Side-chain swaps in a minibinder against the toxin RelE

The target was the addiction module toxin RelE: MRVIAAKTLKDYAADYHQAEQALLSWYEEASAASWNSPNELKDQYRNASILTTKRGVFNIQGNTYSLIVDIEYRLKIAFVVWFGTHKQYDQIDAKTVSYVKAN

The starting minibinder was: SLLEKIQDFLEKVNDIWIEGGGSSPAVMEAIINAVDSFAKKELPLIPDVVEKYLNKLKALAKQGPSLTEVMDLLKDFFEEALEELEKIKRANQ

In silico complex, binder last:
């Protein structure tokens, strides 16, 4: 997948220093992947949640952090929408949160 | 490939938005010009699809859109563009 963008993940890693290695590992794995459907995504990431036909949620560093990604399977794109702690994730509407980084 | 060029272009749109700090008229003009330039270079065979989505993008720009709204429109554009190019390819067989 083309992850858009590596800079976005780098900025999140600066804000969540303990998540840095887990975010880099996710970036490398997703960049090397080629998901054709939500089923193929779930085959690689068993604990991922599919919220909509295009929106997935990944667990980062176990259950400590959540990464929300919009996936375009035909274009092979993974758009990074939101990242935060599991506690922060419980406070937002994950299905509708915008591409703007949450405060 | 055309797919890789589309991916590079969408990453460029993301960079324009972030570096420009949001949906200002200057940022939206830069995105519209980038789409027009990309389409003239890479999508010469589908001018009707290009015109349709350039008009939609110009209308969206007046509304102060989010990045998500801009990217969703561009994803719809490129999906329709790829579909139309596939039809043209089949018609020439």
């Amino acid at each position: 997948m083309r992850v858009i963008a590596a800079k976005t993940l780098k900025d999140y890693a600066a804000d969540y220093h303990q998540a840095e290695q887990a975010l880099l590992s996710w970036y490398e794995e997703a960049s090397a992947a080629s998901w054709n459907s939500p089923n193929e995504l779930k085959d690689q990431y068993r604990n991922a949640s599919i919220l909509t036909t295009k929106r997935g949620v990944f667990n980062i560093q176990g259950n400590t952090y959540s990464l929300i990604v919009d996936i375009e399977y035909r274009l092979k794109i993974a758009f990074v929408v939101w990242f935060g702690t599991h506690k922060q994730y419980d406070q937002i509407d994950a299905k509708t949160v915008s591409y703007v980084k949450a405060n | 490939s055309l797919l890789e060029k589309i991916q590079d272009f969408l990453e460029k749109v993301n960079d324009i938005w972030i570096e420009g700090g949001g949906s200002s008229p200057a940022v939206m003009e830069a995105i519209i010009n980038a789409v027009d330039s990309f389409a003239k270079k890479e999508l010469p065979l589908i001018p009707d699809v290009v015109e349709k989505y350039l008009n939609k993008l110009k209308a969206l720009a007046k509304q102060g859109p989010s990045l998500t709204e801009v990217m969703d429109l561009l994803k719809d554009f490129f999906e329709e563009a790829l579909e139309e190019l596939e039809k043209i390819k089949r018609a020439n067989q």

All structures and effects described here came from computation, and none was measured in an experiment.

Our first mutant, T68I+E83Y, was predicted to bind about as tightly as the start. Both swaps lay in the binder's fourth helix. T68 had made a hydrogen bond to the backbone of target Y99, and isoleucine gave that up to rest against target V81, S98 and Y99, perhaps an even trade. Position 83 only grazed target R74, whether as glutamate or tyrosine. The starting sequence remained the working design.

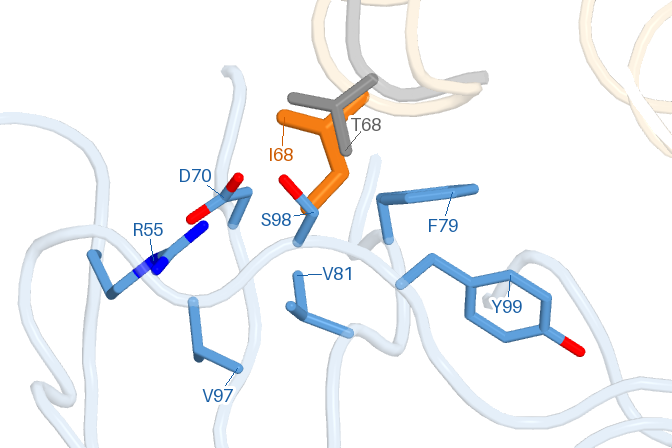
T68I near target V81, S98 and Y99, with the old side chain in gray, the new one in orange and the target's residues in blue. In every panel, a dashed line is a polar contact in that particular model; the text goes by what most predictions agree on, which may be fewer bonds.

The single swap L10K, in the binder's first helix, was predicted to be very harmful. The leucine had lain against target I77. With lysine there, the complex could not be modelled reliably, so there were no new contacts to read. A reasonable inference is that a charged group was poorly tolerated on this hydrophobic patch, and the leucine stayed.

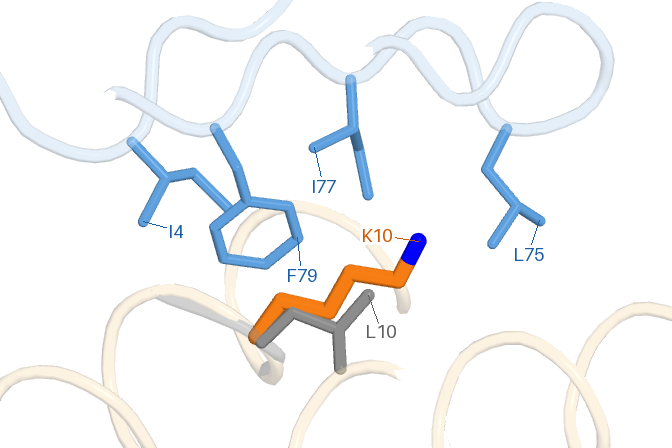
L10K, laid onto the earlier design's pose, with target I4, L75, I77 and F79.

Next came L3I+E11Y, also in the first helix, and it was a poorer predicted binder. Isoleucine at position 3 touched target L75, as leucine had. Binder E11, however, had formed a salt bridge with target R2 and leaned on target I4, and tyrosine exchanged both for contact with target A5. Elsewhere, binder L82 reached target R74. The lost charge pair seemed the likelier cause, though the two swaps were not separated. Neither was kept.

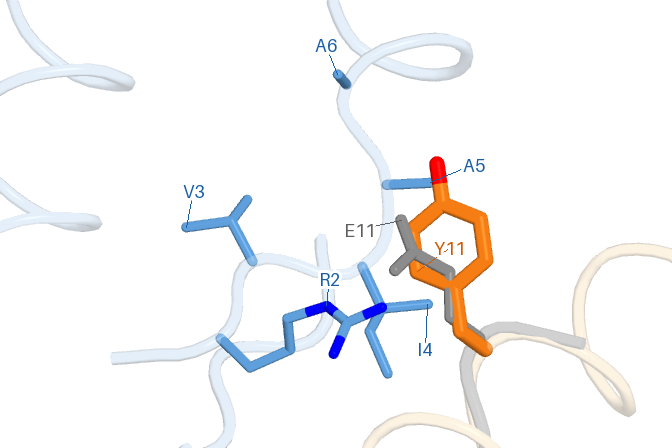
E11Y beside target R2, I4 and A5.

T68N+E83D was predicted to bind more tightly. Asparagine preserved threonine's hydrogen bond to the backbone of target Y99, added another to target D70, and nestled against target S98 and Y99. An amide can both donate and accept hydrogen bonds, which suits a site with several polar partners. Aspartate at 83 formed a salt bridge with target R74, which the longer glutamate had hardly engaged.

That arginine also gained a backbone hydrogen bond with binder E79 and a contact with binder L82, while binder L10 came away from target I77. Either swap, or both, could have supplied the benefit, and the pair went forward as the working design.

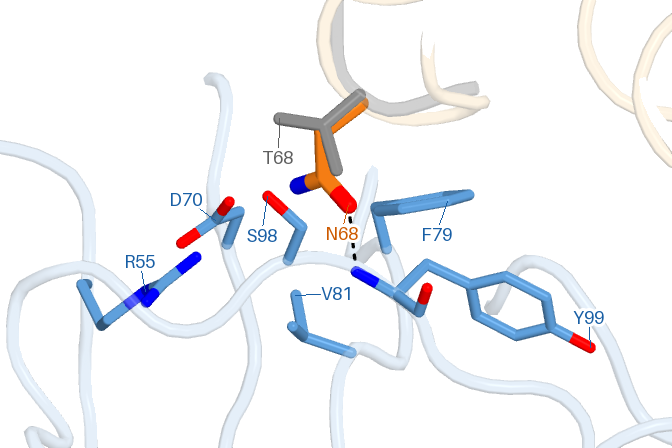
T68N among target D70, S98 and Y99.

On that background, N14F+F78Y was predicted to be harmful. Binder N14, in the first helix, had touched only target I4, whereas phenylalanine spread across target I4, A5, F79 and Y99. In the fourth helix, tyrosine all but lost the contact that F78 had made with target L75. Binder K75 shifted from target L75 to target F79, and binder N68 lost its hydrogen bond to target D70. Bulk at 14 may have displaced its neighbours, or the added hydroxyl at 78 may have suited a leucine partner badly. Both swaps were dropped.

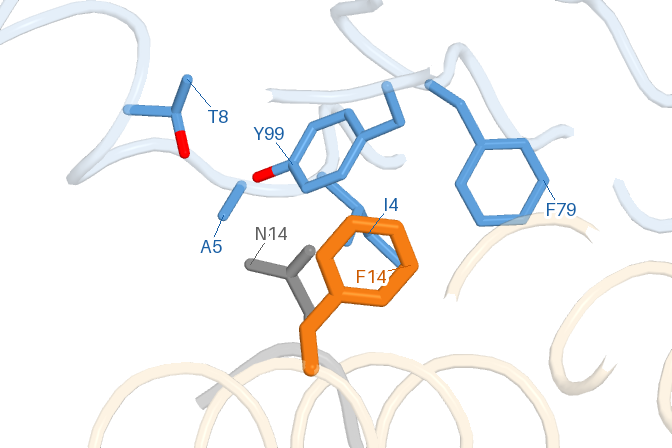
N14F with target I4, A5, F79 and Y99.

Q7F+K75H was a far poorer predicted binder. Binder Q7 had sat against target R2 and I77 while hydrogen bonding to the backbone of target L75 and K76. A phenylalanine side chain cannot make those bonds, and it lay along target R2, V3 and I4 instead. The first helix also lost the salt bridges from D8 and E11 to target R2, and the contact from L3 to target L75.

At binder position 75, histidine replaced lysine's salt bridge to target E72 with a hydrogen bond. The spread of losses along the first helix suggested that glutamine had been holding it in place, although histidine may have contributed. The working design was unchanged.

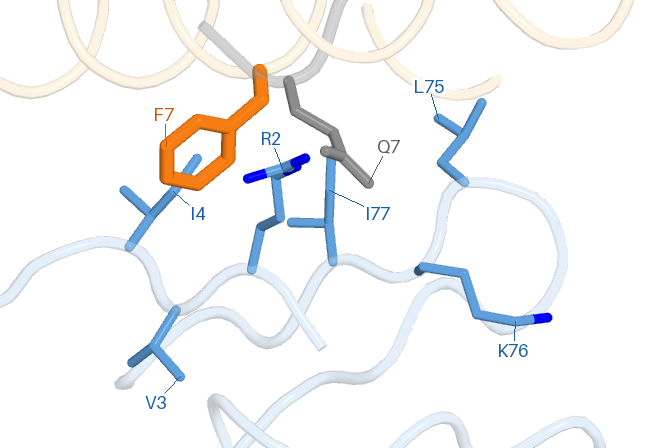
Q7F with target R2, V3, I4, L75, K76 and I77.

With Q7Y+D8T, the design was predicted to bind much more weakly. Tyrosine retained the contacts with target R2 and I77 and the bond to the backbone of target L75, but lost the bond to target K76. Threonine at 8, having no charge, could not continue aspartate's salt bridge to target R2.

New contacts appeared, including a salt bridge from binder E4 to that arginine, but binder L3 and F78 both left target L75. The larger ring probably fitted less well than glutamine, with the missing charge a possible second cost. Neither swap went forward.

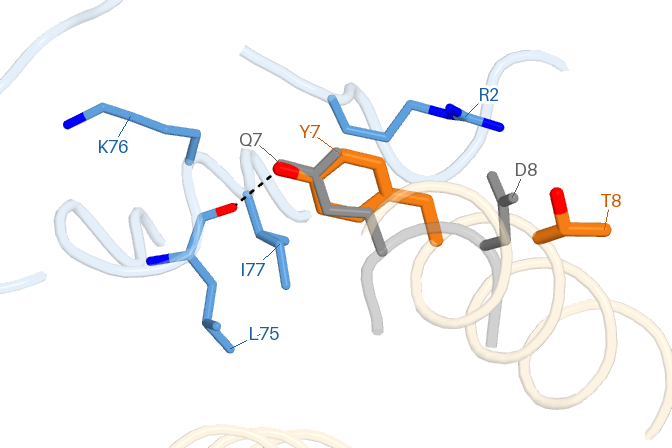
Q7Y+D8T beside target R2, L75, K76 and I77.

The mutant N14D+L82V was also predicted to be very harmful. Aspartate touched target I4 just as asparagine had, but brought a negative charge to a hydrophobic neighbour. Valine, shorter than leucine, scarcely reached target R74. The hydrogen bond from binder N68 to target D70 disappeared, as did the backbone bond between binder E79 and target R74. The cost of stripping water from a charge and the looser hold on the arginine were both plausible causes, and the pair was set aside.

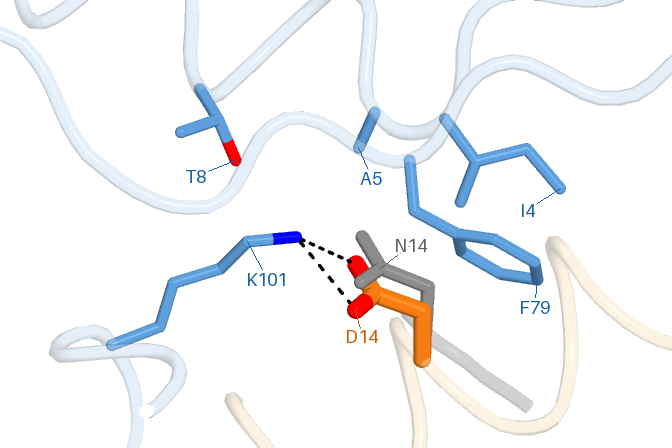
N14D near target I4, A5, T8 and F79.

D72S+L82G, both in the fourth helix, gave a poorer predicted binder. Binder D72 had formed a salt bridge with target K54, and binder L82 had rested on target R74. Neither replacement kept a lasting contact, and the backbone bond between binder E79 and target R74 was again lost. Glycine also tends to destabilize helices. Both mutants that shortened L82 had now been rejected, which hinted that its reach mattered, though each carried a second swap.

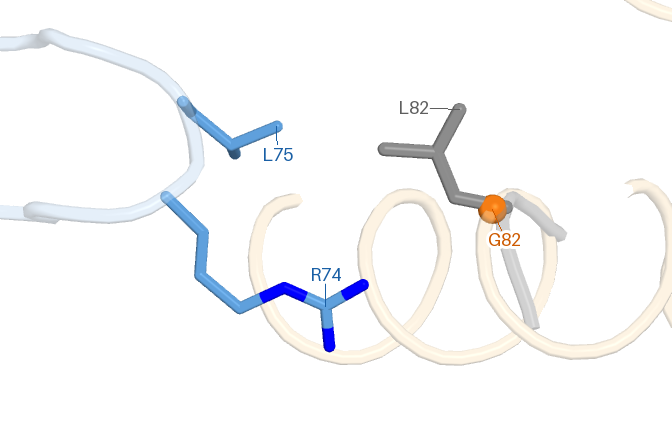
L82G beside target R74 and L75.

N14A, made alone, was predicted to be helpful. Asparagine had pressed on target I4, and alanine only brushed it. The gains came nearby, where binder L10 returned to target I77 and binder W17 met target Y99. My reading is that a small, nonpolar, helix-favoring residue let the first helix settle against the target. That would also fit the earlier mutants carrying a bulky phenylalanine or a charged aspartate here. A14 joined N68 and D83 in the working design.

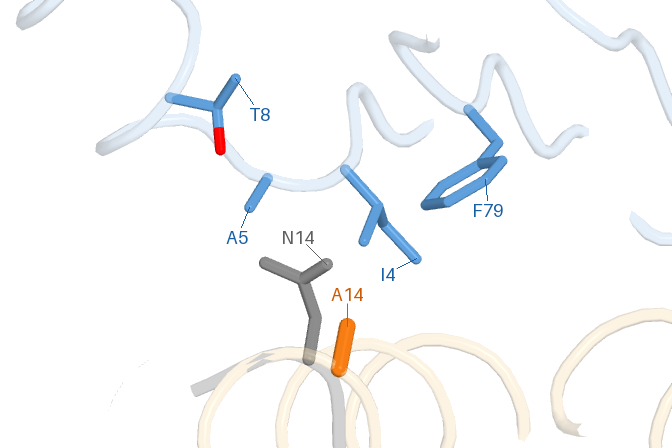
N14A with target I4, A5, T8 and F79.

L67A+E86I was predicted to bind more weakly than this new working design. Binder L67 had spanned two aromatic residues, target F79 and Y99, and alanine reached only the tyrosine. Binder W17 lost its own contact with that tyrosine too. Farther along the fourth helix, isoleucine removed the salt bridge between binder E86 and target R74. Hydrophobic contact and a charge pair went together, so the cost could not be assigned to either, and both original residues stayed.

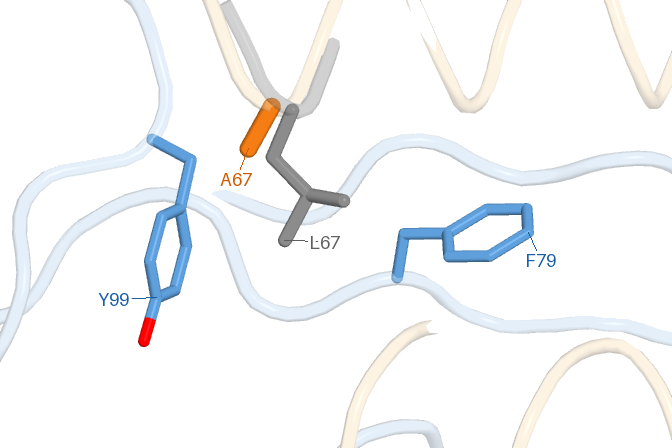
L67A next to target F79 and Y99.

F9N+E79V was a better predicted binder. Position 9, in the first helix, had no persistent contact with the target before or after. Binder E79, though, had held its negative charge close to target E72. Valine removed that charge and fitted against target E72, R74 and L75, where even the charged residues offer nonpolar stems. Replacing repulsion with packing was the natural explanation, although an indirect effect of N9 could not be excluded. Both swaps entered the working design.

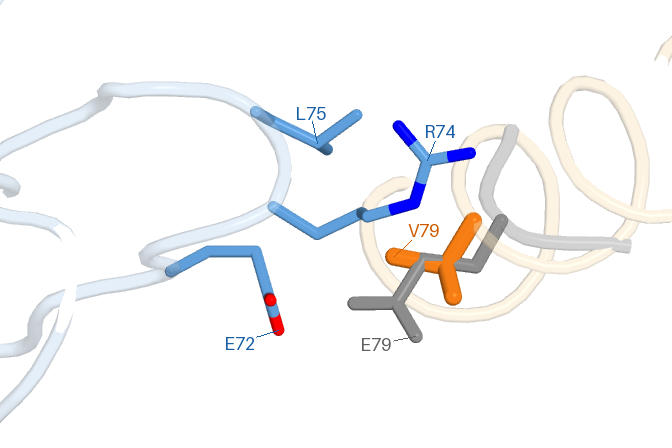
E79V among target E72, R74 and L75.

The pair E4W+K75N was predicted to be harmless, but brought no gain. Binder position 4 only skimmed target R2, even as tryptophan. Binder K75 had been lying against target E72, L75 and I77, and the shorter asparagine kept the first two. Binder L82 also slipped off target R74. Those contacts could apparently be spared in this setting. The working design stayed as it was.

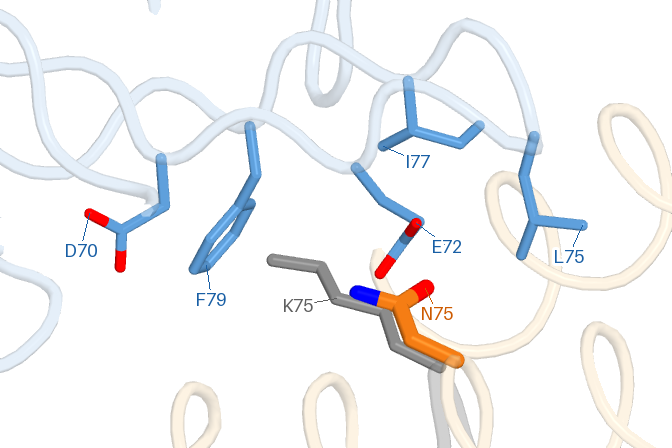
K75N with target E72, L75 and I77.

N68Y+D72R was predicted to be harmful. Tyrosine still touched target S98, but gave up asparagine's hydrogen bonds to target D70 and the backbone of target Y99. In this working design, binder D72 sat near the like charge of target D70, and arginine relieved that without finding a stable partner. Binder I18 also moved from target Y99 to target K7. The lost hydrogen bonds may have outweighed any electrostatic relief, and neither swap was retained.

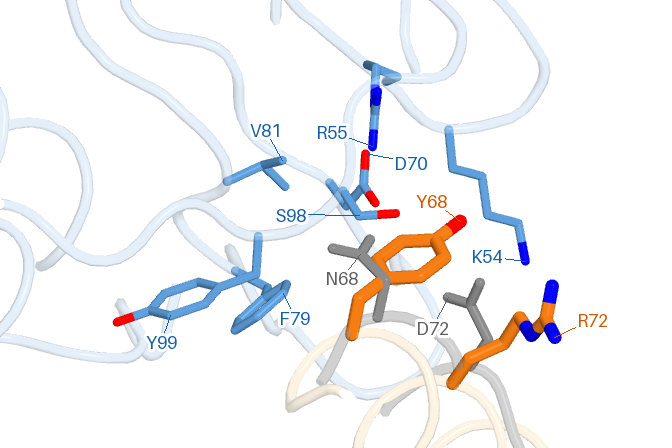
N68Y+D72R near target K54, D70, S98 and Y99.

The lone swap V79L left predicted binding about the same. Leucine met the same three target residues as valine, E72, R74 and L75, while binder L82 lost touch with target R74. The site thus seemed to accept either aliphatic side chain, with no reward for the extra carbon. Valine was kept.

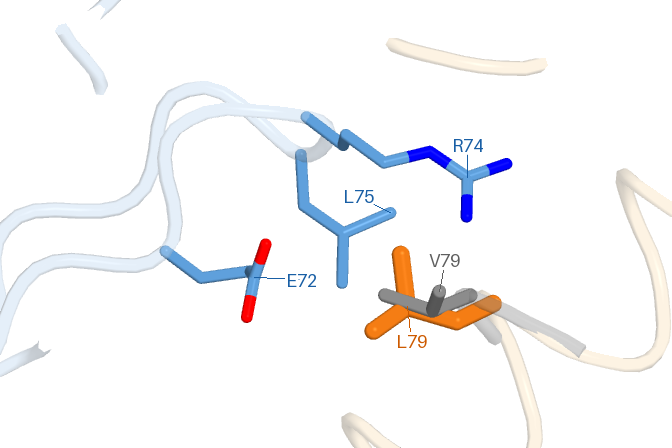
V79L among target E72, R74 and L75.

E4R+K75M was neither a better nor a poorer predicted binder. Reversing the charge at binder position 4 left only a glancing contact with target R2. Methionine reproduced lysine's contacts with target E72, L75 and I77, suggesting that the lysine had been using its hydrocarbon chain more than its charge. Binder Q7 lost its bond to the backbone of target K76, and binder L82 left target R74, without evident cost. The swaps were not adopted.

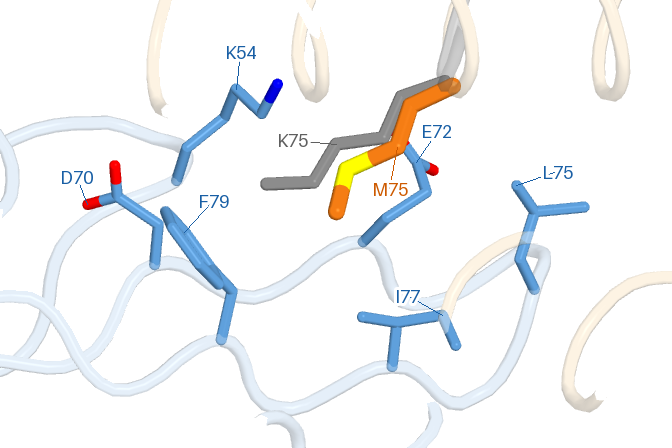
K75M with target K54, E72, L75 and I77.

The same methionine appeared in E11Q+K75M, which was predicted to be harmless. Glutamine at 11 turned the salt bridge with target R2 into a hydrogen bond and stayed against target I4. Methionine sat as before, with the same losses at binder Q7 and L82, while binder D76 gained a salt bridge to target K54. Set beside the earlier tyrosine, this suggested that position 11 could do without its charge if it kept its partners, though the new bridge may have compensated. The working design did not change.

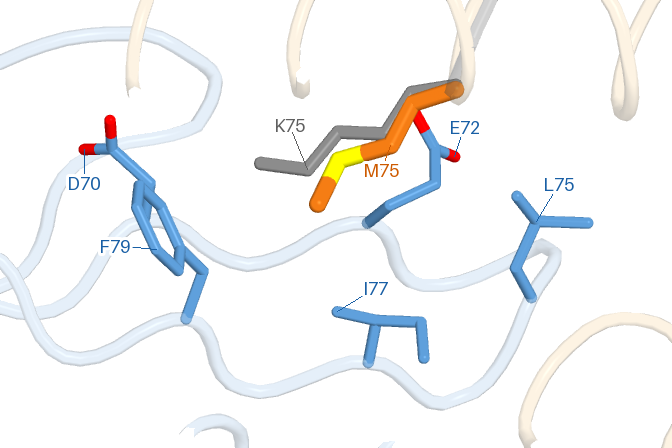
K75M beside target E72, L75, I77 and F79.

K75E+D83E was predicted to bind about as tightly as the working design. Glutamate at 75 came near the like charge of target E72 and lost target I77, but paired with target K54, so these effects may have balanced. Glutamate at 83 gave up aspartate's salt bridge to target R74. Binder Q7 again lost its bond to target K76, and binder L82 its contact with target R74. The contacts did not fully explain why so little changed, and the result cautioned against crediting D83 alone for the earlier gain. Neither swap was carried on.

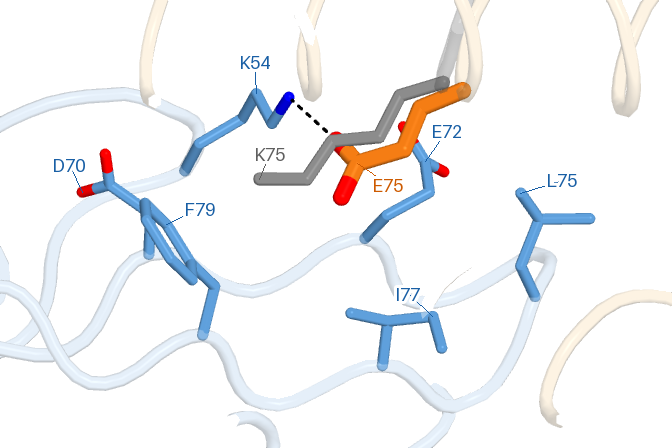
K75E near target K54, E72 and L75.

Q7I+W17F was a poorer predicted binder. Isoleucine lay against target R2, L75 and I77, but could not make glutamine's hydrogen bonds to the target backbone. Phenylalanine at 17 lost tryptophan's contact with target Y99. Although binder E11 added packing against target R2, binder L10, M71 and L82 came away from target I4, I77 and R74, respectively. Either swap could have been responsible, and both were discarded, as every mutant replacing Q7 had been.

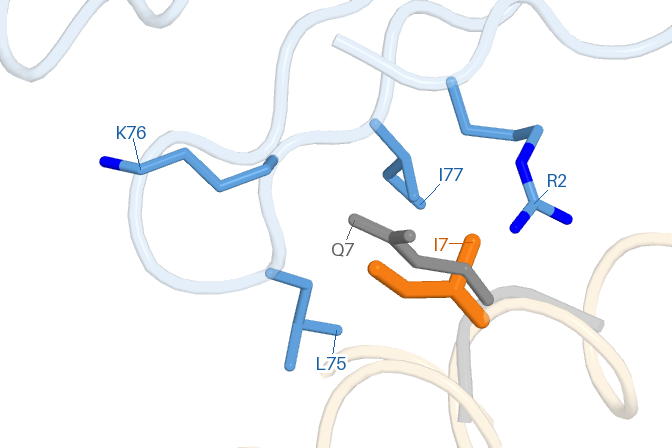
Q7I with target R2, L75, K76 and I77.

The best design overall therefore carried F9N+N14A+T68N+E79V+E83D. It was a far better predicted binder than the start, and its interface was modelled with confidence.

Its sequence was: SLLEKIQDNLEKVADIWIEGGGSSPAVMEAIINAVDSFAKKELPLIPDVVEKYLNKLKALAKQGPSLNEVMDLLKDFFVEALDELEKIKRANQ

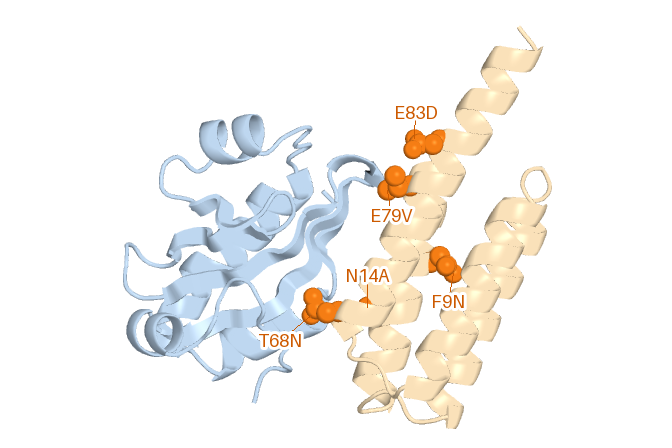
The whole final complex, with the target in pale blue, the binder in pale orange and the side chains that differ from the start as orange spheres.

So what did this target want from a binder? Along the first helix, the predictions favored glutamine at 7, bonding to the backbone of target L75 and K76, and leucine at 10 against target I77. They favored partners for target R2 at positions 8 and 11, both acidic in the best design, with glutamine tolerated at 11. At 14 they favored a small alanine, which accompanied contact between binder W17 and target Y99.

Along the fourth helix, the favored design covered target F79, Y99 and L75 with the hydrophobic binder residues L67, M71 and F78. It used asparagine at 68 to link target D70 with the backbone of target Y99, and valine at 79 beside target E72, where leucine served about equally. Binder L82, D83 and E86 surrounded target R74, although not all those contacts were needed at once. Binder positions 4 and 75 accepted quite varied side chains.

The clearest thing to avoid was lysine at binder position 10. With less certainty, because the swaps came in pairs, the predictions also disfavored aromatic or aliphatic replacements for Q7, bulk or negative charge at 14, tyrosine at 11, 68 or 78, shorter side chains at 67 and 82, and an acid at 79 facing the target's own glutamate.